# Reshaping an antibody interface on TsaE

A leucine, set in a loop between an aspartate and a glycine, marked this site on TsaE, a tRNA threonylcarbamoyladenosine biosynthesis protein from Bacillota. The binder was an antibody Fv.

Target sequence: MIVETWRPEETYELGKKMGEGAEPGQIVCLNGDLGVGKTVFTQGFAAGLGIIEPVNSPTFTIIQQYEEGRLPLYHFDVYRIGDVSEMEEIGYEDCFFGEGVCLIEWPGLIEEILPEQVTEVIIEKDLEKGVDYRRIQVEERG

Starting Fv: VH: EVQLQQSGPELVQPGASVKISCKTSGYSFTFSEMHWVKQSHGKSLEWIGGIYPFNDETSYKQSFKDKATLTVDKSSSTAYMELNSLTSEDSAVYYCATILDLYWGQGTLVTVSA VL: DILLTQSPAILSVSPGERVSFSCRASQSVRRNLHWFQQRINGSPRLLIEYATKRISGIPSRFSGSGSGTDFTLTINSVESEDIADYYCQQQDIHTYTFGSGTKLEIK

Modelled complex:
Amino acid sequence: MIVETWRPEETYELGKKMGEGAEPGQIVCLNGDLGVGKTVFTQGFAAGLGIIEPVNSPTFTIIQQYEEGRLPLYHFDVYRIGDVSEMEEIGYEDCFFGEGVCLIEWPGLIEEILPEQVTEVIIEKDLEKGVDYRRIQVEERG
Amino acid sequence: EVQLQQSGPELVQPGASVKISCKTSGYSFTFSEMHWVKQSHGKSLEWIGGIYPFNDETSYKQSFKDKATLTVDKSSSTAYMELNSLTSEDSAVYYCATILDLYWGQGTLVTVSA
Amino acid sequence: DILLTQSPAILSVSPGERVSFSCRASQSVRRNLHWFQQRINGSPRLLIEYATKRISGIPSRFSGSGSGTDFTLTINSVESEDIADYYCQQQDIHTYTFGSGTKLEIK
Repeated sequence: MIVETWRPEETYELGKKMGEGAEPGQIVCLNGDLGVGKTVFTQGFAAGLGIIEPVNSPTFTIIQQYEEGRLPLYHFDVYRIGDVSEMEEIGYEDCFFGEGVCLIEWPGLIEEILPEQVTEVIIEKDLEKGVDYRRIQVEERG
Repeated sequence: EVQLQQSGPELVQPGASVKISCKTSGYSFTFSEMHWVKQSHGKSLEWIGGIYPFNDETSYKQSFKDKATLTVDKSSSTAYMELNSLTSEDSAVYYCATILDLYWGQGTLVTVSA
Repeated sequence: DILLTQSPAILSVSPGERVSFSCRASQSVRRNLHWFQQRINGSPRLLIEYATKRISGIPSRFSGSGSGTDFTLTINSVESEDIADYYCQQQDIHTYTFGSGTKLEIK
């Protein structure tokens, strides 16, 4: 599925629709450069789950957990890990194979521990179409 | 067109405070971080901090944490930076920038006179 | 904090020459390294994002290379309008660092 968004509010609403439809055990992989809109999508997704508290990227802490919504949300940002073994120290397996929803930024850095079944979200900008334009690909893998 | 229009030059006394504005247009203000950058005469650029208008989340370089306060007014698409307890070392040009520093304001000169 | 070291502090070249600007990070920033130009009395202008991606509207004579800790900005054939200061910048979430800058002078 390819969705074009022309304003960040549309990217937020796409995230919200996906969060409203999220299923227990779902793993969502967010791909895109810094500032492309992963945070906007994530905030929408969390709102779709019913999470009201502020949602920020957990780059320095690697993981942040939200229990407020209809499903637990495990938000990963693995940008700063040096080695996949660091994921073991945070107990990633309980999140990936549990009943909550995982939302993973920079998933390529931990490809070898990702389950076969994931939802891939790829967000790209195109400045020729405008500073707020995004092309978003949503695909099931596995 | 994306535009960032900063308030005019400030001449202030030591110990005073100053509040600089950055009025924006042409993009989604709410979902774009606003950054503030200091440049002393003849010196490099120094990141002060940033604010995310959607939720008012701020981040500051440690050396500016007690010096600068960042705020926004979403209804007017305007960002503000307040500098307190001014000294001569605070004399500089201050820039606002957004969309990962793709677009910059024209700069605001702050001069702290002895 | 990540330290960005630029060298040399000053480059002095003739029009038409190739020039390269060096930026070294104190730790890997992967490809999250960006290049800015600042002409006298001007605001900074983004030239290259993510080490190699030229911003729309930037002349093709500008190019970037590198990853990890060592990065290079190159101007293939310097023009008089390229007289400016050049800065590298790393953009981490909520923490940004600029290099010390390199001044380009044209003889």

Nothing was measured in the lab: every structure and outcome came from computational prediction. Numbering runs sequentially along each chain. Antibody residues carry VH or VL, and all others belong to the target.

At the start, VL lay against that leucine, L34, and reached Y79, R80 and K125, while VH covered P8, V40, Q43 and V131. Each mutant was built on and compared with the baseline, the best design up to that point.

## VH T58→I and VL Q91→V

This mutant's predicted interaction gained strength over the starting design. VL Q91, in CDR-L3, had only grazed L34, whereas valine packed against it. VH 58, in CDR-H2, made no steady contact either way. A nonpolar neighbor for the leucine was the likelier explanation, though the swaps were not separated. Both entered the baseline.

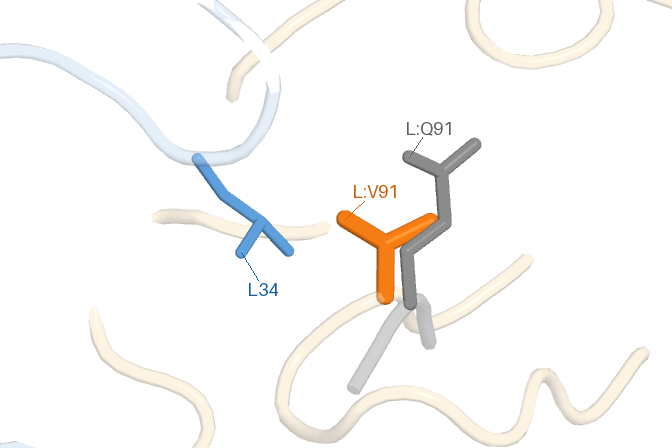
VL Q91→V beside target L34, with the old side chain gray, the new one orange and the target blue. These views use one predicted model apiece and draw its polar contacts as dashes; the discussion ignores those that don't recur across predictions.

## VL V29→K and R30→F

In this mutant, the modelled interaction was greatly weakened, and no reliable pose emerged. In CDR-L1, VL R30 had hydrogen-bonded to the Y79 backbone and rested on L109, while VL V29 only brushed Y79. Phenylalanine cannot donate that bond, and lysine may have unsettled the loop. The baseline stood.

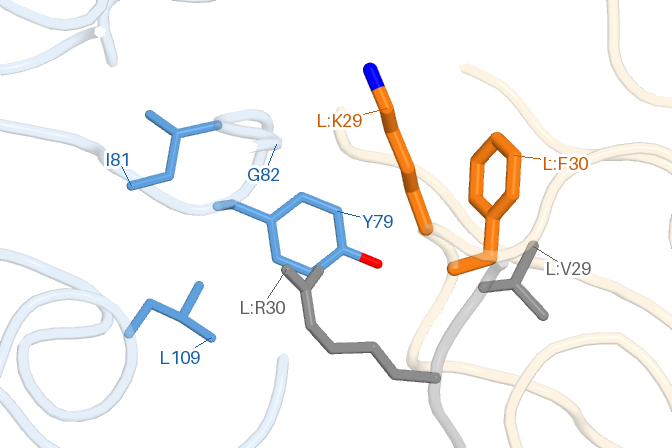
VL V29→K and R30→F near target Y79, I81 and L109.

## VH Y52→K with VL E49→Q, Y50→H and H94→R

These swaps made predicted binding far weaker, leaving the Fv without a dependable placement. VH Y52 had hydrogen-bonded to Q43, and framework VL E49 had formed a salt bridge with K125. VL Y50, in CDR-L2, had lain against D33 and bonded to the L34 backbone, while VL H94 skimmed T59. With so much disturbed, no single swap could be blamed, and none was kept.

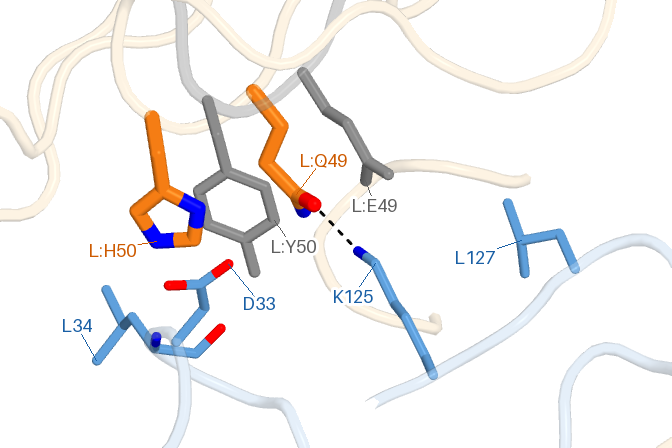
VL E49→Q and Y50→H near target D33, L34 and K125.

## VH Y27→H and F54→Y with VL R30→V and I93→E

This sequence was predicted to bind much more loosely, with no convincing pose, and was dropped. VH Y27 had been marginal, but VH F54 had packed on Y12 and Q43, and VL I93 on T59 and F60. Glutamate put a charge where a hydrocarbon had fitted, and valine removed the arginine's backbone bond. Either could have been costly.

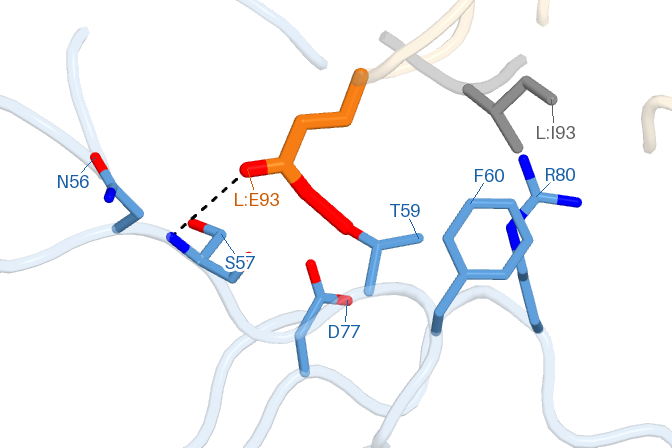
VL I93→E near target T59, F60, D77 and R80.

## VH S28→D and VL Y50→A

Predicted affinity fell steeply from the baseline, and the model could not settle on a complex. VH S28, in CDR-H1, had touched P8 and hydrogen-bonded to E9 and, through backbone, D132. Aspartate may have been repelled by those two acids, while alanine removed the ring lying against D33. Neither was retained.

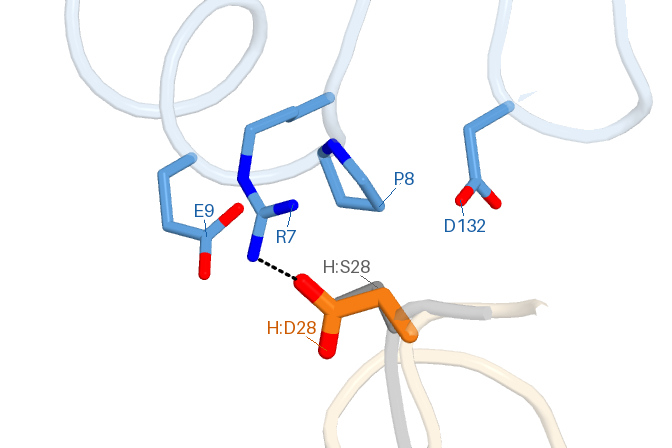
VH S28→D among target R7, P8, E9 and D132.

## VH S28→I, F54→W and Y103→F with VL H94→I

The computed interaction lost a great deal of strength, and the pose became uncertain. Isoleucine lacked the hydroxyl of VH S28, and tryptophan added bulk where VH F54 had met Y12 and Q43. VH Y103 had packed on V131, and VL H94 had scarcely reached T59. Crowding was possible but unproven, and the baseline stayed.

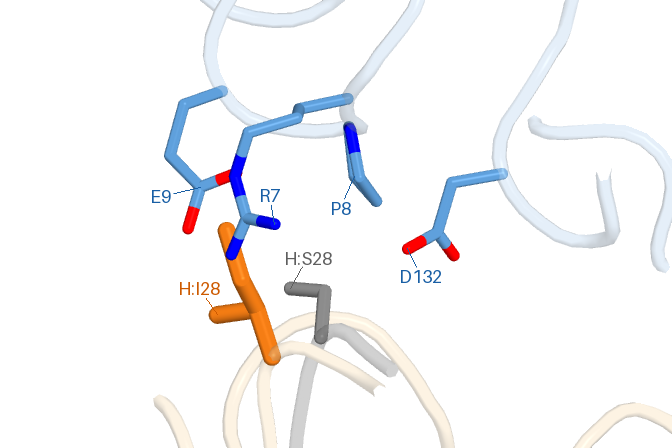
VH S28→I, overlaid on the baseline pose, near target P8, E9 and D132.

## VH S28→R and Y103→G with VL Y50→R and V91→L

Here the predicted interaction was severely weakened, with no trustworthy pose. Arginine might have seemed suited to the acids beside VH S28 and VL Y50, but both swaps changed shape as well as charge. Glycine also removed the ring against V131, and leucine enlarged a side chain already touching L34. All were discarded.

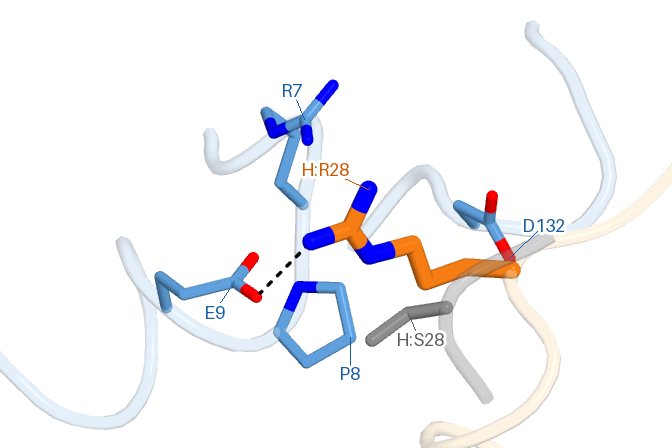
VH S28→R near target R7, P8, E9 and D132.

## VH Y27→Q and VL Y50→V

The pair made modelled binding much weaker and gave no credible complex, so it was set aside. VH Y27 had only grazed V131 and D132, which pointed suspicion at VL Y50, since valine could not replace its hydrogen bond to L34. A structural role for VH Y27 remained possible.

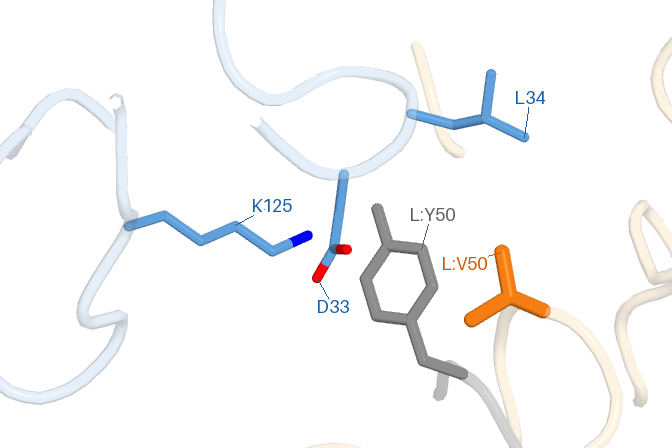
VL Y50→V near target D33, L34 and K125.

## VH F31→Y and Y52→F with VL I93→P and Y96→F

This sequence was predicted to bind far more tightly and became the baseline. In CDR-L3, VL P93 packed on L34 and Y79, where isoleucine had faced T59 and F60. VL F96 reached L34, whereas tyrosine had made no steady contact. VH Y31 kept P8, E9 and V40 but left Y12, and VH F52 traded the Q43 contacts for packing on T39.

Elsewhere, VH L100 gained L34, VH S28 exchanged its E9 hydrogen bond for another to D132, and VH E57 stopped packing on N56. The nonpolar enclosure forming around L34 plausibly drove the gain, although no swap was isolated.

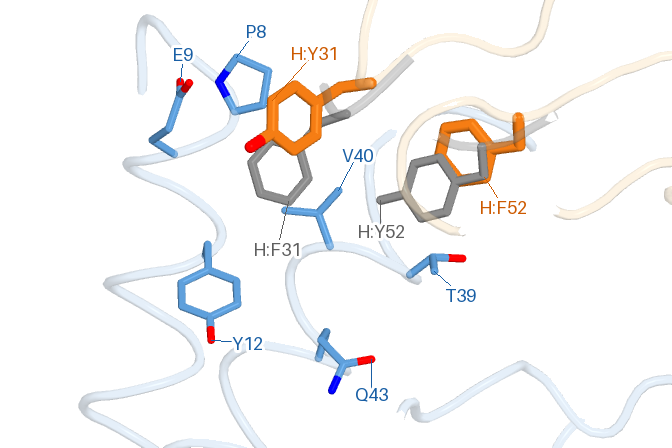
VH F31→Y and Y52→F near target P8, E9, Y12, T39, V40 and Q43.

## VH L100→V and VL N32→D

Predicted affinity improved on the baseline, and both swaps were carried forward. VH V100, in CDR-H3, packed on L34 as leucine had, and VL D32, in CDR-L1, kept the hydrogen bond to Y79. A carboxylate may have been the better acceptor, but the unchanged contacts did not explain the gain.

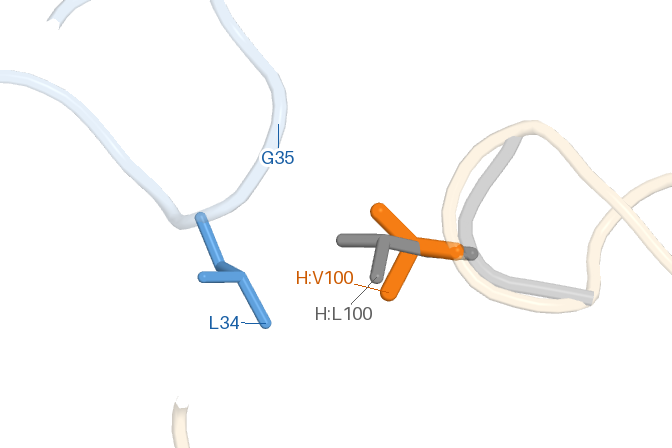
VH L100→V beside target L34 and G35.

## VL Y50→F and D92→G

This mutant's predicted interaction lost strength, so the baseline held. VL F50 still packed on D33 but had no hydroxyl for the L34 backbone. VL G92 gave up the salt bridge to R80 and only skimmed L34 and Y79, while VL H94 lost a hydrogen bond to T59. These polar losses probably shared the cost.

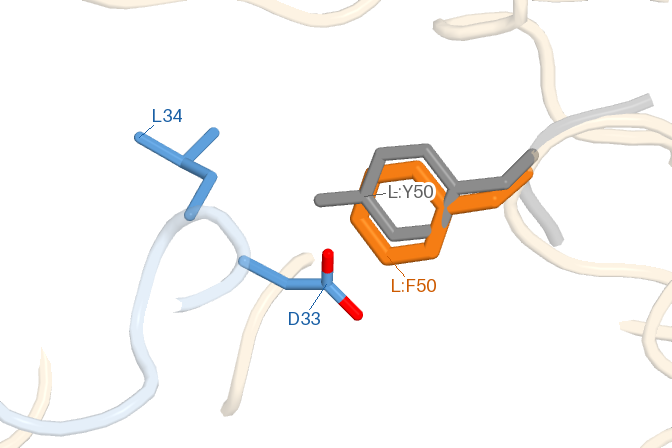
VL Y50→F beside target D33 and L34.

## VH V100→N and VL P93→L

In this mutant, the computed interaction was weakened despite new contacts. VH N100 replaced packing on L34 with a hydrogen bond to its backbone, and VL L93 added T59 to L34 and Y79. Burying an amide or losing proline's rigidity may have outweighed those additions. Neither swap was kept.

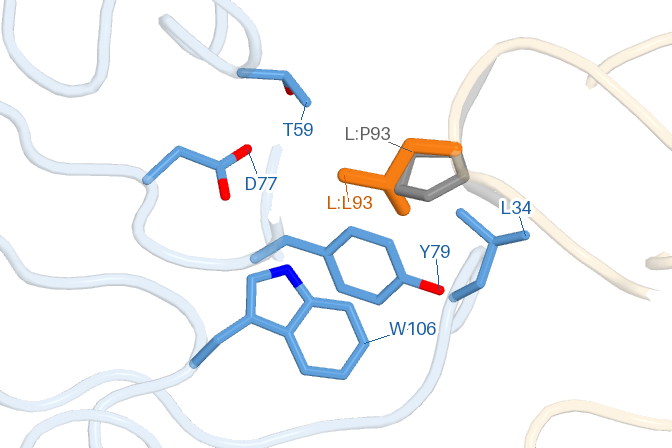
VL P93→L among target L34, T59 and Y79.

## VH Y27→F and N55→T

These swaps left predicted binding about the same, and the baseline was retained. VH F27 grazed V131 and D132 just as tyrosine had. VH T55, like asparagine, brushed T39 and N56, and now also Q43. VH F54 picked up packing on Y12, and VL D32 on Y79, without evident benefit. Both swapped positions seemed peripheral.

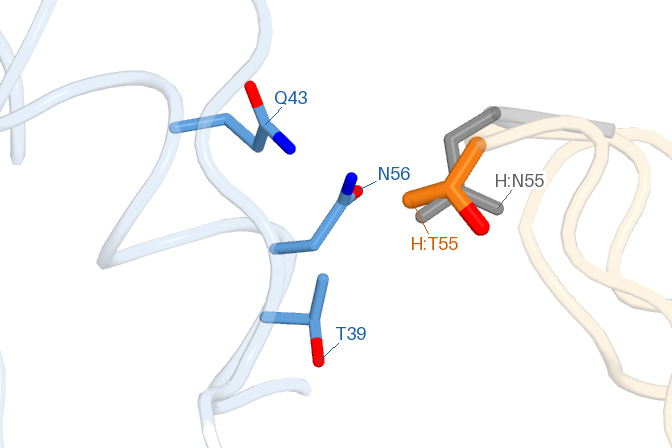
VH N55→T near target T39, Q43 and N56.

## VH Y31→F and VL Y50→N

This sequence was expected to bind more loosely and was not adopted. VH F31 kept the same partners as tyrosine, but the shorter VL N50 lost the L34 backbone bond and hardly reached D33, making it the likelier cause. VH F54 also left T39 and V40. New packing by VH E57 on N56 and VL V91 on L34 did not compensate.

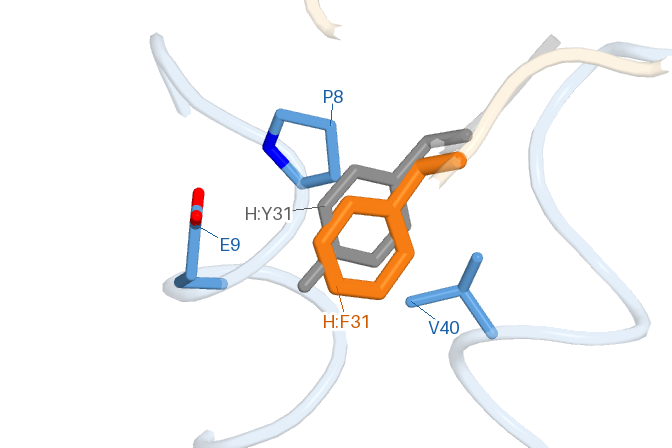
VH Y31→F against target P8, E9 and V40.

## VL K53→V and F96→L

Predicted affinity declined, and the baseline remained. VL K53 had only a glancing contact with D33, and valine had none. VL L96 lost the ring's contact with L34, and VH V100 also slipped off that leucine, although VL V91 packed on it. A looser enclosure around L34 probably contributed.

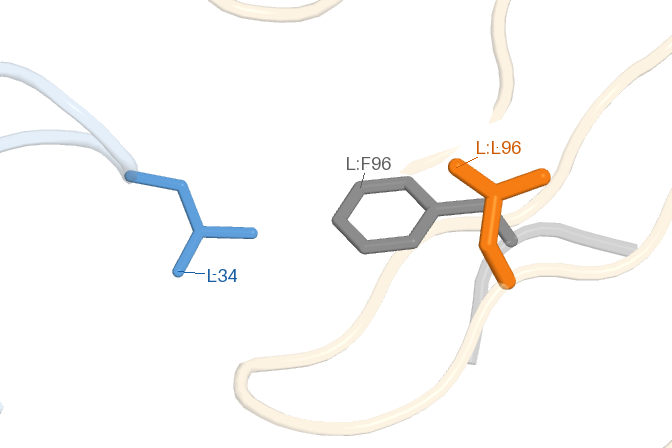
VL F96→L beside target L34.

## VH S28→G and Y31→I with VL R30→Q and P93→F

The modelled interaction lost much of its strength, no reliable pose was found, and the mutant was rejected. Glycine removed the serine hydroxyl near D132, and isoleucine replaced the ring over P8, E9 and V40. Glutamine may have been too short for VL R30's bonds to the Y79 and I81 backbones, and phenylalanine too bulky beside L34 and Y79.

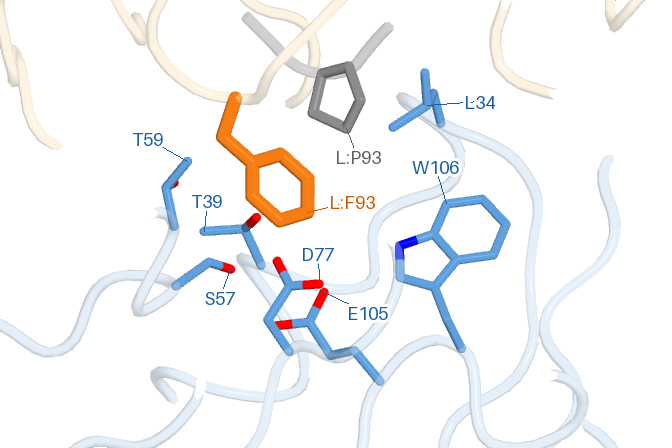
VL P93→F near target L34, T59, D77 and W106.

## The resulting design

The best design combined VH F31→Y, Y52→F, T58→I and L100→V with VL N32→D, Q91→V, I93→P and Y96→F. It had a confidently modelled interface and was predicted to bind far better than the start.

Final Fv: VH: EVQLQQSGPELVQPGASVKISCKTSGYSFTYSEMHWVKQSHGKSLEWIGGIFPFNDEISYKQSFKDKATLTVDKSSSTAYMELNSLTSEDSAVYYCATIVDLYWGQGTLVTVSA VL: DILLTQSPAILSVSPGERVSFSCRASQSVRRDLHWFQQRINGSPRLLIEYATKRISGIPSRFSGSGSGTDFTLTINSVESEDIADYYCQQVDPHTFTFGSGTKLEIK

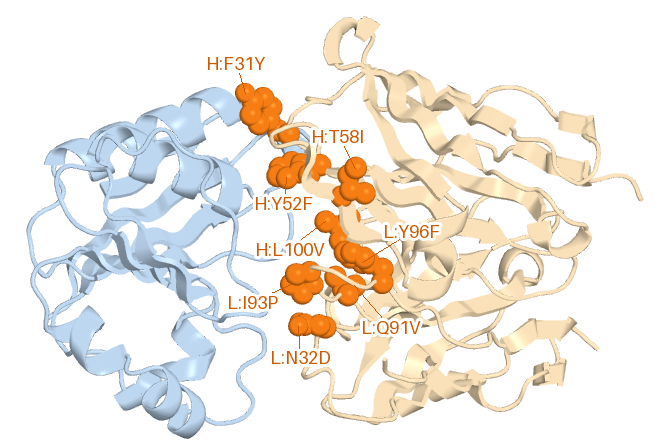
The final complex, with the target pale blue, the Fv pale orange and the side chains changed from the start as orange spheres.

## What this site asks of a binder

The predictions favored a nonpolar enclosure around L34, built from valine at VH 100, proline at VL 93 and phenylalanine at VL 96, with VL V91 nearby. Around it they favored specific polar partners: VL Y50 for the L34 backbone, VL R30 for the Y79 and I81 backbones, VL D32 for Y79, VL H94 for T59, and the acids VL D92 and E49 for R80 and K125.

On the VH side, the preferred design placed a small serine, VH S28, by D132 and aromatic rings at VH 31, 52 and 54 over P8, T39, V40 and Q43. VH V2, I99 and Y103 covered V131, and VH L102 met L127.

Every mutant that replaced VL Y50, VL R30 or VH S28 was predicted to bind worse, though always alongside other swaps. The predictions argued for leaving those three alone, and against a polar side chain at VH 100, extra bulk at VL 93 or loss of the ring at VL 96.